# A nanobody against THAP domain-containing protein 1

An asparagine in a target loop, just beyond a helix, touches all three complementarity-determining regions (CDRs) of the starting nanobody. The target is THAP domain-containing protein 1 from Clupeocephala. All structures and outcomes here come from computation, not from experiment.

Target sequence: MVITCIVKGCDNKQKVYSTVMFHRIPTHHKRRKVWLAVLNMDPTTPVQMLKNWHVCSEHFTQQDYTSTGLCLKDTTTPTIFKSPTEQSGSSPDAVSKRLY

Starting nanobody: QVQLQESGGGLVQAGGSLRLSCAASGSISSDDAMGWYRQAPGKQRELVAVIHLHIPVYADSVKGRFTISRDNAKNTVYLQMDSLRPEDTAVYYCNAIVSGKYLYMYWGQGTQVTVSS

Predicted structure:
Amino acid sequence: MVITCIVKGCDNKQKVYSTVMFHRIPTHHKRRKVWLAVLNMDPTTPVQMLKNWHVCSEHFTQQDYTSTGLCLKDTTTPTIFKSPTEQSGSSPDAVSKRLY
Amino acid sequence: QVQLQESGGGLVQAGGSLRLSCAASGSISSDDAMGWYRQAPGKQRELVAVIHLHIPVYADSVKGRFTISRDNAKNTVYLQMDSLRPEDTAVYYCNAIVSGKYLYMYWGQGTQVTVSS
């Protein structure tokens, strides 16, 4: 079974040689509701449906991880999605502003 | 395309109240999540509250003191902030999460809330 990121429009799949990490949606009711809301998903989604759902590391900042870089901090939610004002084809100004 | 306009920030004494408003215009559905984040100087931007499909969710630090609500007819989200503390001092950003070809995140310009002791 291939682990795939569930963020709409993100097609990242887990690969052995990739540095992209995959995180399950929290099962704790409070954290689960937060994640579903910020992912624009139905907060009443049954826990059974979520058990194989993952969000990849490209949707988190470096500050969202513990000091080891392997685990998300307890209060973390996904926050990195497509910018609606982003234009195709980067300009020099746009490239210089794409720092993390 | 969505535009967010915030209002209601200001200076208030500890224990006081403020109500923030954020009017959304453009291609936004009542099914799209809206919420509030805040950023204090030198700190990461953090979630305050989000409302999606009539279900509010709050950060632990504001639970019981803040209330998020949404008027779908006006596409406006509100944050009622009661029992304010100096630690609530931050720039508050309205946020909308809209599903299209991708998942898009829109931000307002921010409104300053300052809580004096």

Numbering is sequential along each chain and follows no antibody scheme. The asparagine is target N40. Every substitution is in the binder, and each mutant is made from and compared with the baseline, the best design so far.

## CDR3 beside target F81

Is the binder predicted to bind the target better with I97M?

Result: Yes, far better. In CDR3, I97 lies against target V38 and N40, and its backbone hydrogen-bonds to N40. Methionine keeps all this and also reaches target F81, probably because its longer, flexible side chain can extend to the aromatic ring. I97M enters the baseline.

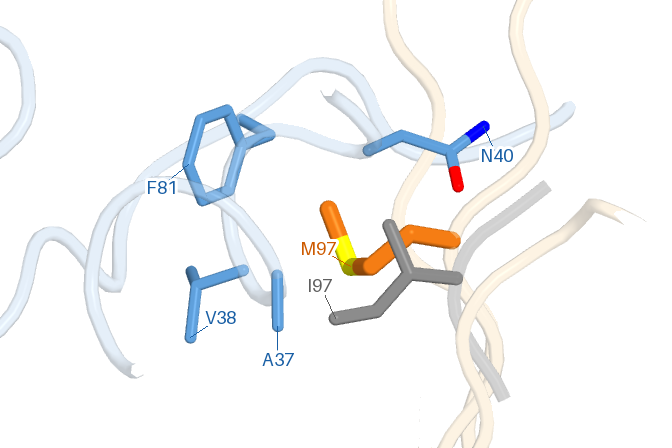
I97M beside target V38, N40 and F81, with the old side chain in gray, the new one in orange and target residues in blue. Throughout, dashed lines are the polar contacts of just the one model drawn; some don't hold up in repeat predictions, and the text doesn't count them.

Is predicted binding preserved in the L103D mutant?

Result: No, it is greatly reduced. L103, also in CDR3, nestles against target V7, L39 and F81 and forms a backbone hydrogen bond with target K8. The mutant cannot be placed reliably on the target. Burying a charge among these hydrophobic residues is likely costly.

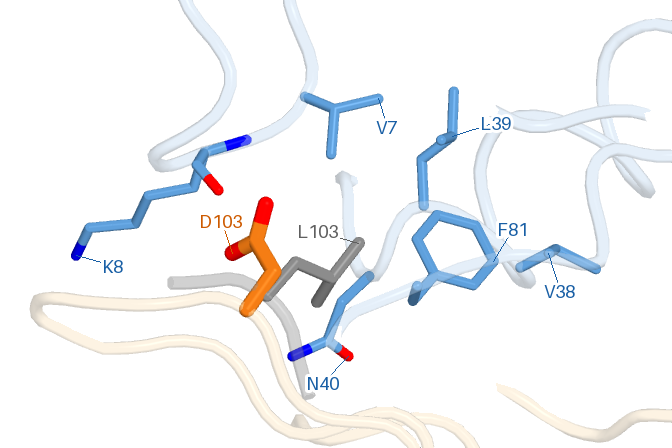
L103D laid onto the earlier design's pose, near target V7, L39 and F81.

Should the L103V mutant be expected to bind worse than the baseline?

Result: Yes, far worse. Valine touches target V7, K8 and F81, but loses leucine's contact with L39 and the backbone bond to K8. Hydrophobicity alone seems insufficient here. The baseline keeps L103.

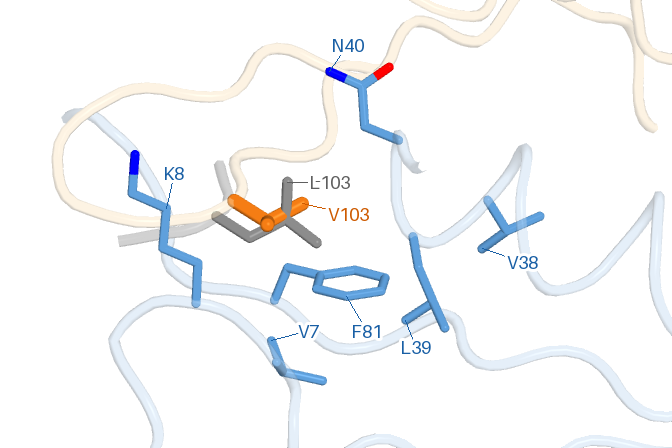
L103V with target V7, K8, L39 and F81.

## CDR1 and the CDR3 strand

Is A33S/M105S predicted to be deleterious to binding?

Result: No, it is advantageous. In CDR1, S33 retains alanine's backbone hydrogen bond to target N40 and adds a bond to the backbone of target A37. In CDR3, S105 gives up methionine's contact with target T79, stays against F81 and makes a backbone bond with K82. Either change could account for the gain, and both enter the baseline.

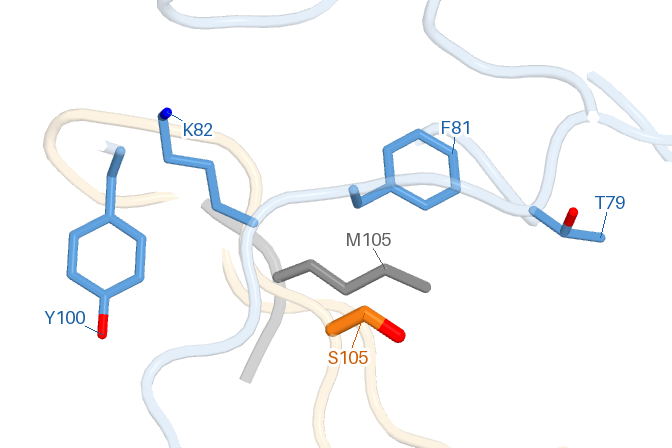
M105S with target T79, F81 and K82.

Does Y106F improve the predicted affinity?

Result: No, it holds steady. Both rings rest on target P84, suggesting that the hydroxyl of this CDR3 tyrosine adds little. Binder S33 also gains contact with target N40, but the baseline stays as it is.

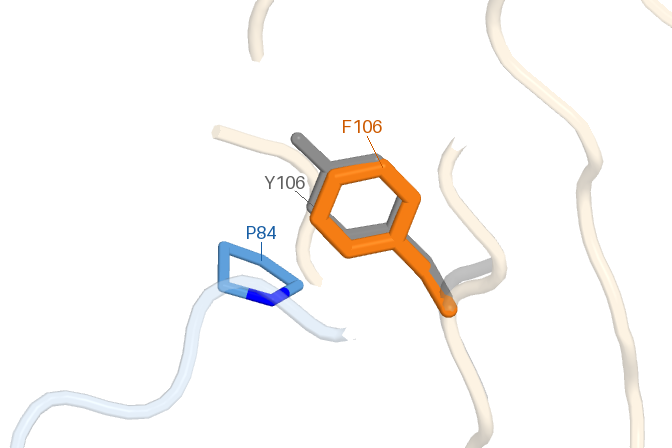
Y106F beside target P84.

Does the binder bind better in the model with S33G/Y104N?

Result: No, far worse. G33 keeps the backbone bond to target N40 but loses serine's bond to A37. In CDR3, N104 still touches target P84 but lacks tyrosine's contact with K82. The salt bridge from binder D60 to target K30 also disappears. The pair is dropped, and the cost cannot be assigned to either substitution alone.

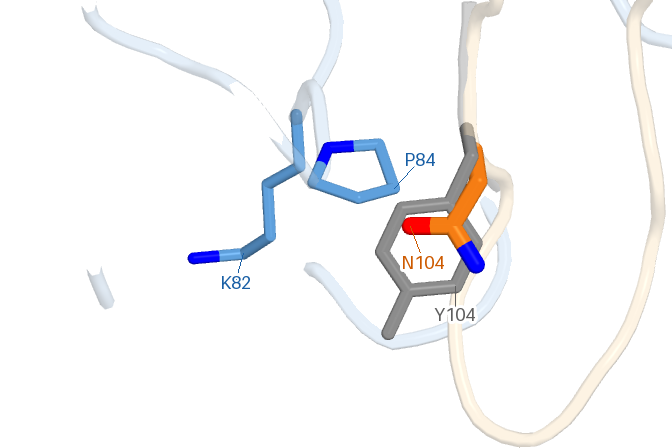
Y104N with target K82 and P84.

Is binding expected to be preserved with G100D/L103G?

Result: No, it falls sharply. In CDR3, G100 has a backbone bond to target K8, whereas D100 only grazes that lysine despite its opposite charge. G103 gives up leucine's packing on target V7, L39, N40 and F81, along with its backbone bond to K8. Elsewhere, binder D32, L53 and Y102 lose contacts while S33 and Y104 gain some. Removing the leucine plausibly leaves a cavity, though G100D may also contribute. Neither is kept.

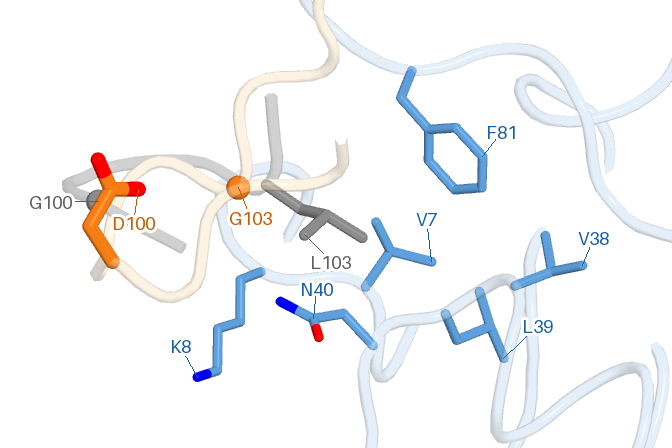
L103G and G100D with target V7, K8, L39 and F81.

Would we expect Y102F/Y106S to bind worse than the baseline?

Result: No, about the same. F102 in CDR3 lies against target G9 and K82 just as tyrosine does, while S106 nearly loses touch with P84. Binder S33 gains a hydrogen bond to target N40, and M97 stops packing against it. The ring at 106 appears dispensable, at least in this pair. The baseline is unchanged.

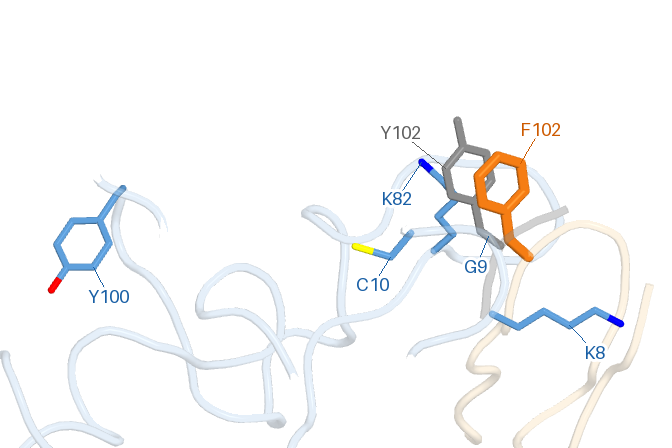
Y102F with target K8, G9 and K82.

## From the target helix to the V7 and L39 patch

Does the model find S33M/V57S deleterious?

Result: Yes, severely. In the baseline, S33 bonds to target A37 and N40, and V57 in CDR2 rests on helix residues K33 and V34 of the target. The mutant has no dependable modelled position. Methionine may crowd the space at 33, or serine may supply too little nonpolar surface at 57. The pair is discarded.

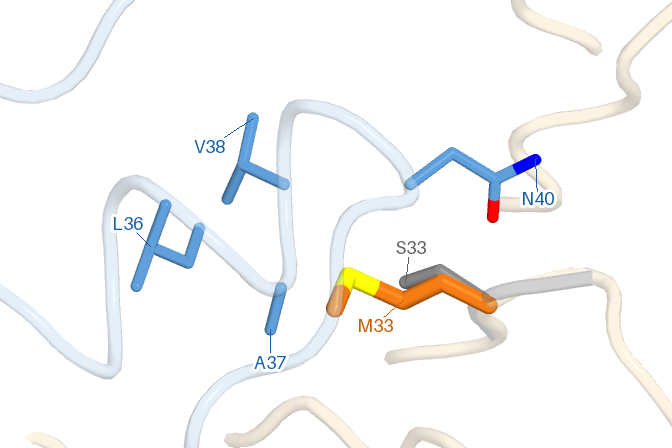
S33M laid onto the earlier design's pose, near target A37, V38 and N40.

Does computed affinity rise with L103I?

Result: No, it drops steeply. Isoleucine keeps the backbone bond to target K8 and contacts with L39, N40 and F81, but loses V7. Since the two residues are isomers, shape is the likely issue: isoleucine, like valine, branches next to the backbone. L103 stays.

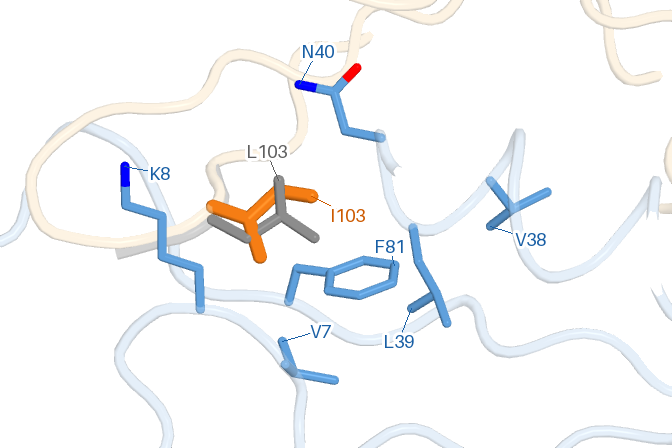
L103I with target V7, L39, N40 and F81.

Is the binder expected to bind better with I55L?

Result: No, about the same. Either side chain at this CDR2 position sits on target P43, although binder L53 loses contact with target D42 in the mutant. This spot seems tolerant of a change in branching. The baseline keeps I55.

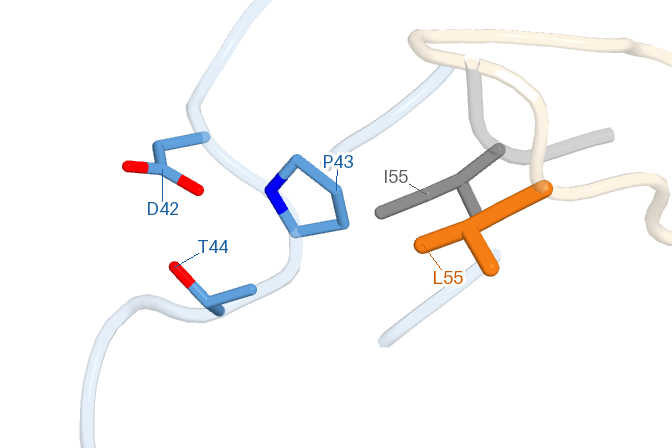
I55L with target D42, P43 and T44.

Is modelled binding preserved in the L103Y mutant?

Result: No, it is much weaker. Tyrosine retains leucine's contacts, adds packing on target K8 and hydrogen-bonds to the backbone of V38, L39 and N40. Binder M97 loses its packing on N40. The contacts do not explain so large a drop, though the bigger ring may strain the fit. L103 remains.

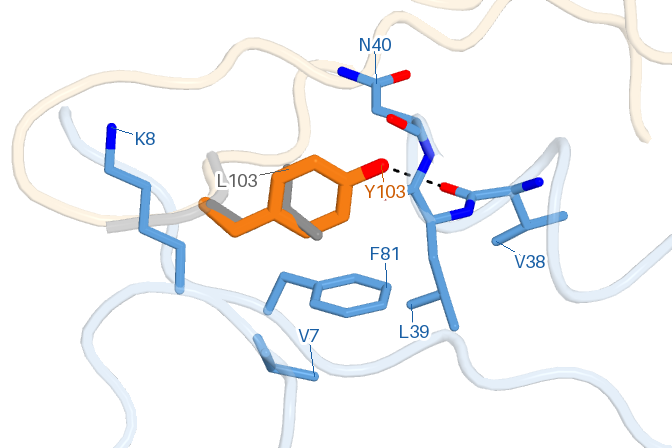
L103Y with target V7, K8, V38, L39, N40 and F81.

Should V57L bind worse than the baseline, according to the model?

Result: No, it should bind better. Leucine meets the same target residues as valine, K33 and V34, and its extra carbon may cover the helix more fully. The backbone of binder Y58 gains a hydrogen bond to target K30, and binder S33 now packs against N40. V57L enters the baseline.

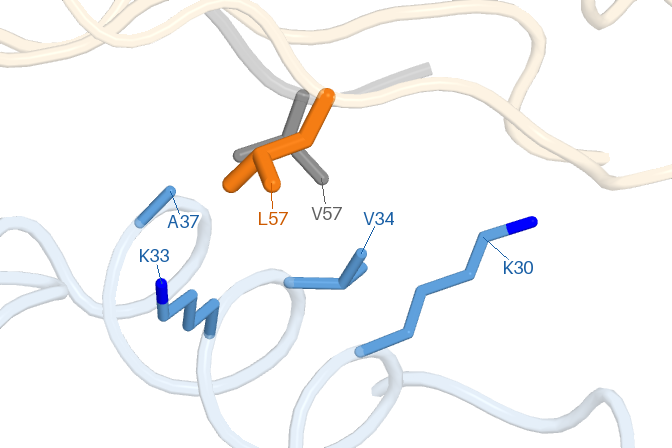
V57L with target K30, K33, V34 and A37.

## The loops around target N40 and the helix

Is D32F/Y102P expected to harm binding?

Result: Yes, greatly. D32 in CDR1 hydrogen-bonds to target N40, whereas F32 only brushes it. P102 still touches target G9 and K82, though proline may constrain the CDR3 backbone. Binder H52 trades its bond to target M41 for one to N40, while S33 loses its packing and M97 its backbone bond there. The network around N40 seems disturbed, but either substitution could be responsible. Neither is kept.

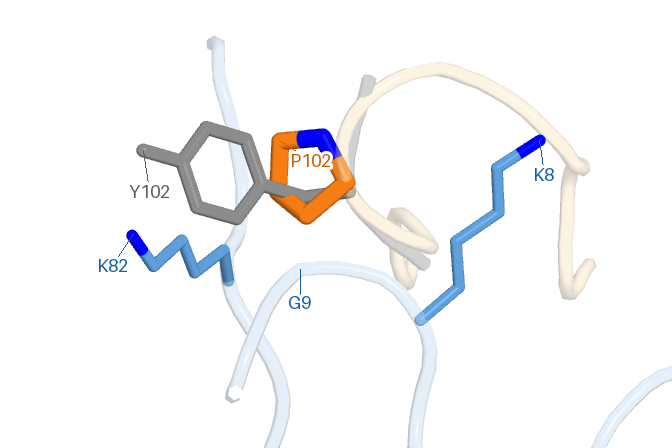
Y102P with target K8, G9 and K82.

Does S99N improve the predicted affinity?

Result: No, it stays level. S99 in CDR3 hydrogen-bonds to target N40, while asparagine leans on target K8 instead. Either the serine's bond is worth little or the new contact compensates. The baseline keeps S99.

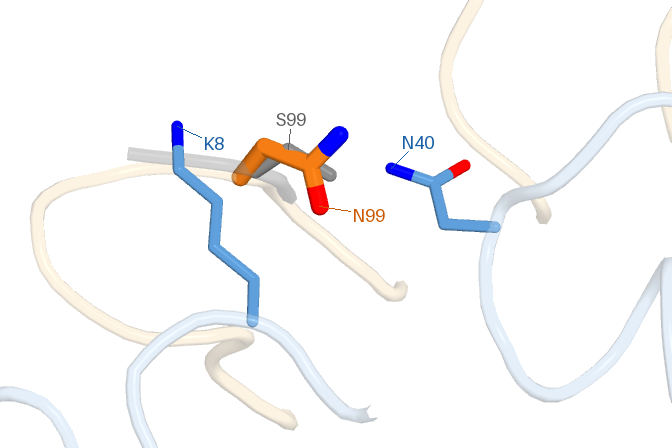
S99N with target K8 and N40.

Is the binder predicted to bind better with L57D?

Result: No, worse. Aspartate forms a salt bridge with target K33 and still touches V34. That bridge apparently does not repay the loss of leucine's nonpolar surface against the lysine's hydrocarbon stem and the valine. L57 stays.

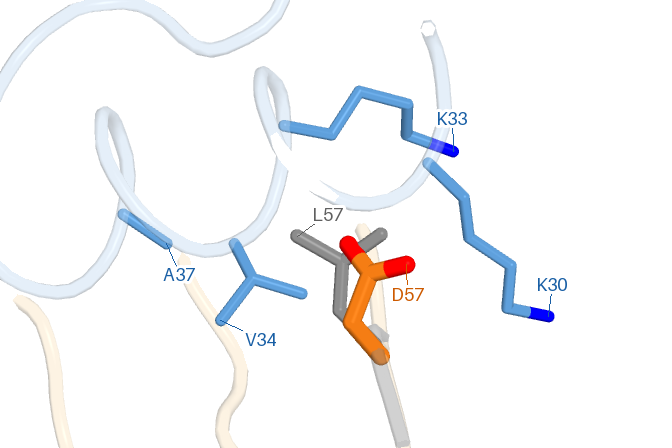
L57D with target K30, K33, V34 and A37.

Is predicted binding preserved with H54G?

Result: Yes, essentially. Neither residue at this CDR2 position makes a consistent contact with the target, which probably explains the small effect. The baseline keeps H54.

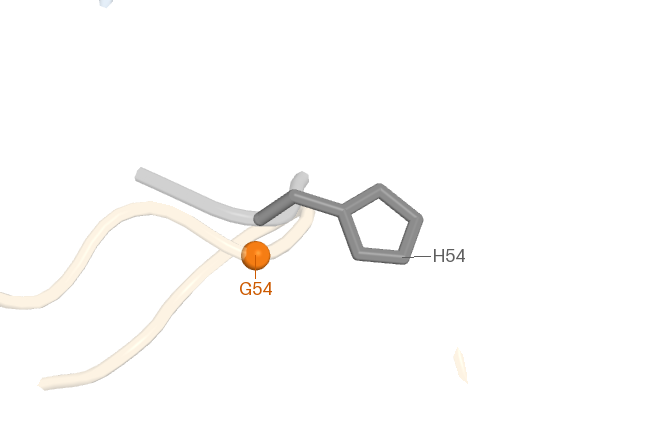
H54G, with no target residue near enough to be drawn.

Would the D31N mutant be expected to bind worse than the baseline?

Result: No, about the same. Both residues at this CDR1 position only skim target N40, so the charge seems to matter little. The baseline keeps D31.

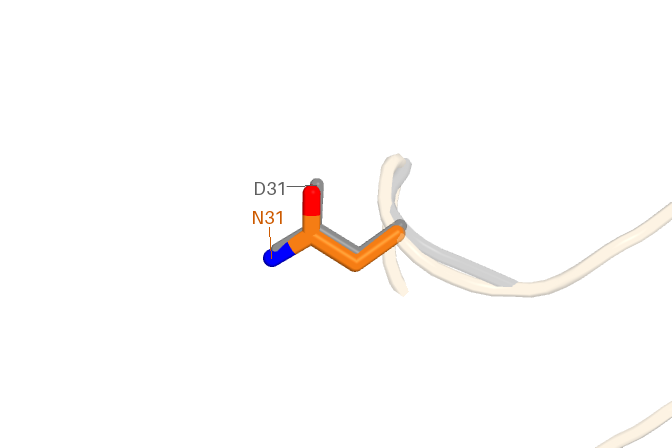
D31N, with no target residue near enough to be drawn.

## The whole interface

The best design carries A33S/V57L/M97 in place of A33, V57 and I97, together with M105S. It is predicted to bind far better than the starting nanobody, and its interface is modelled with confidence.

Final nanobody: QVQLQESGGGLVQAGGSLRLSCAASGSISSDDSMGWYRQAPGKQRELVAVIHLHIPLYADSVKGRFTISRDNAKNTVYLQMDSLRPEDTAVYYCNAMVSGKYLYSYWGQGTQVTVSS

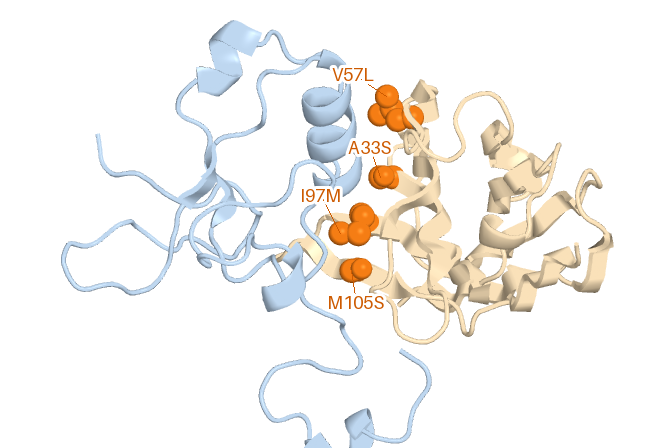
The final complex, with the target in pale blue, the binder in pale orange and side chains that differ from the start as orange spheres.

## What this target wants from a binder

The predictions favor two hydrophobic anchors in CDR3: methionine at 97, reaching target F81, and leucine at 103, fitted against target V7, L39, N40 and F81. Every replacement tried at 103 fares far worse, so avoid charge, extra bulk, a shorter side chain or different branching there. On the target helix, they favor leucine at binder position 57 over valine or aspartate, even though aspartate makes a salt bridge.

Around target N40, the favored design has hydrogen-bonding D32 and small, polar S33, while binder G100 and S105 make backbone bonds to target K8 and K82, and Y104 covers K82 and P84. Support for these choices comes only from paired substitutions, so their individual worth is uncertain. The same caveat applies to avoiding glycine or methionine at 33, phenylalanine at 32 and proline at 102.

Binder positions 31, 54, 55, 99 and 106 accept the changes tried with little predicted effect, as does 102 when it stays aromatic. Overall, the predictions favor well-fitted nonpolar side chains beside an intact polar network at target N40, and extra contacts alone do not guarantee a gain.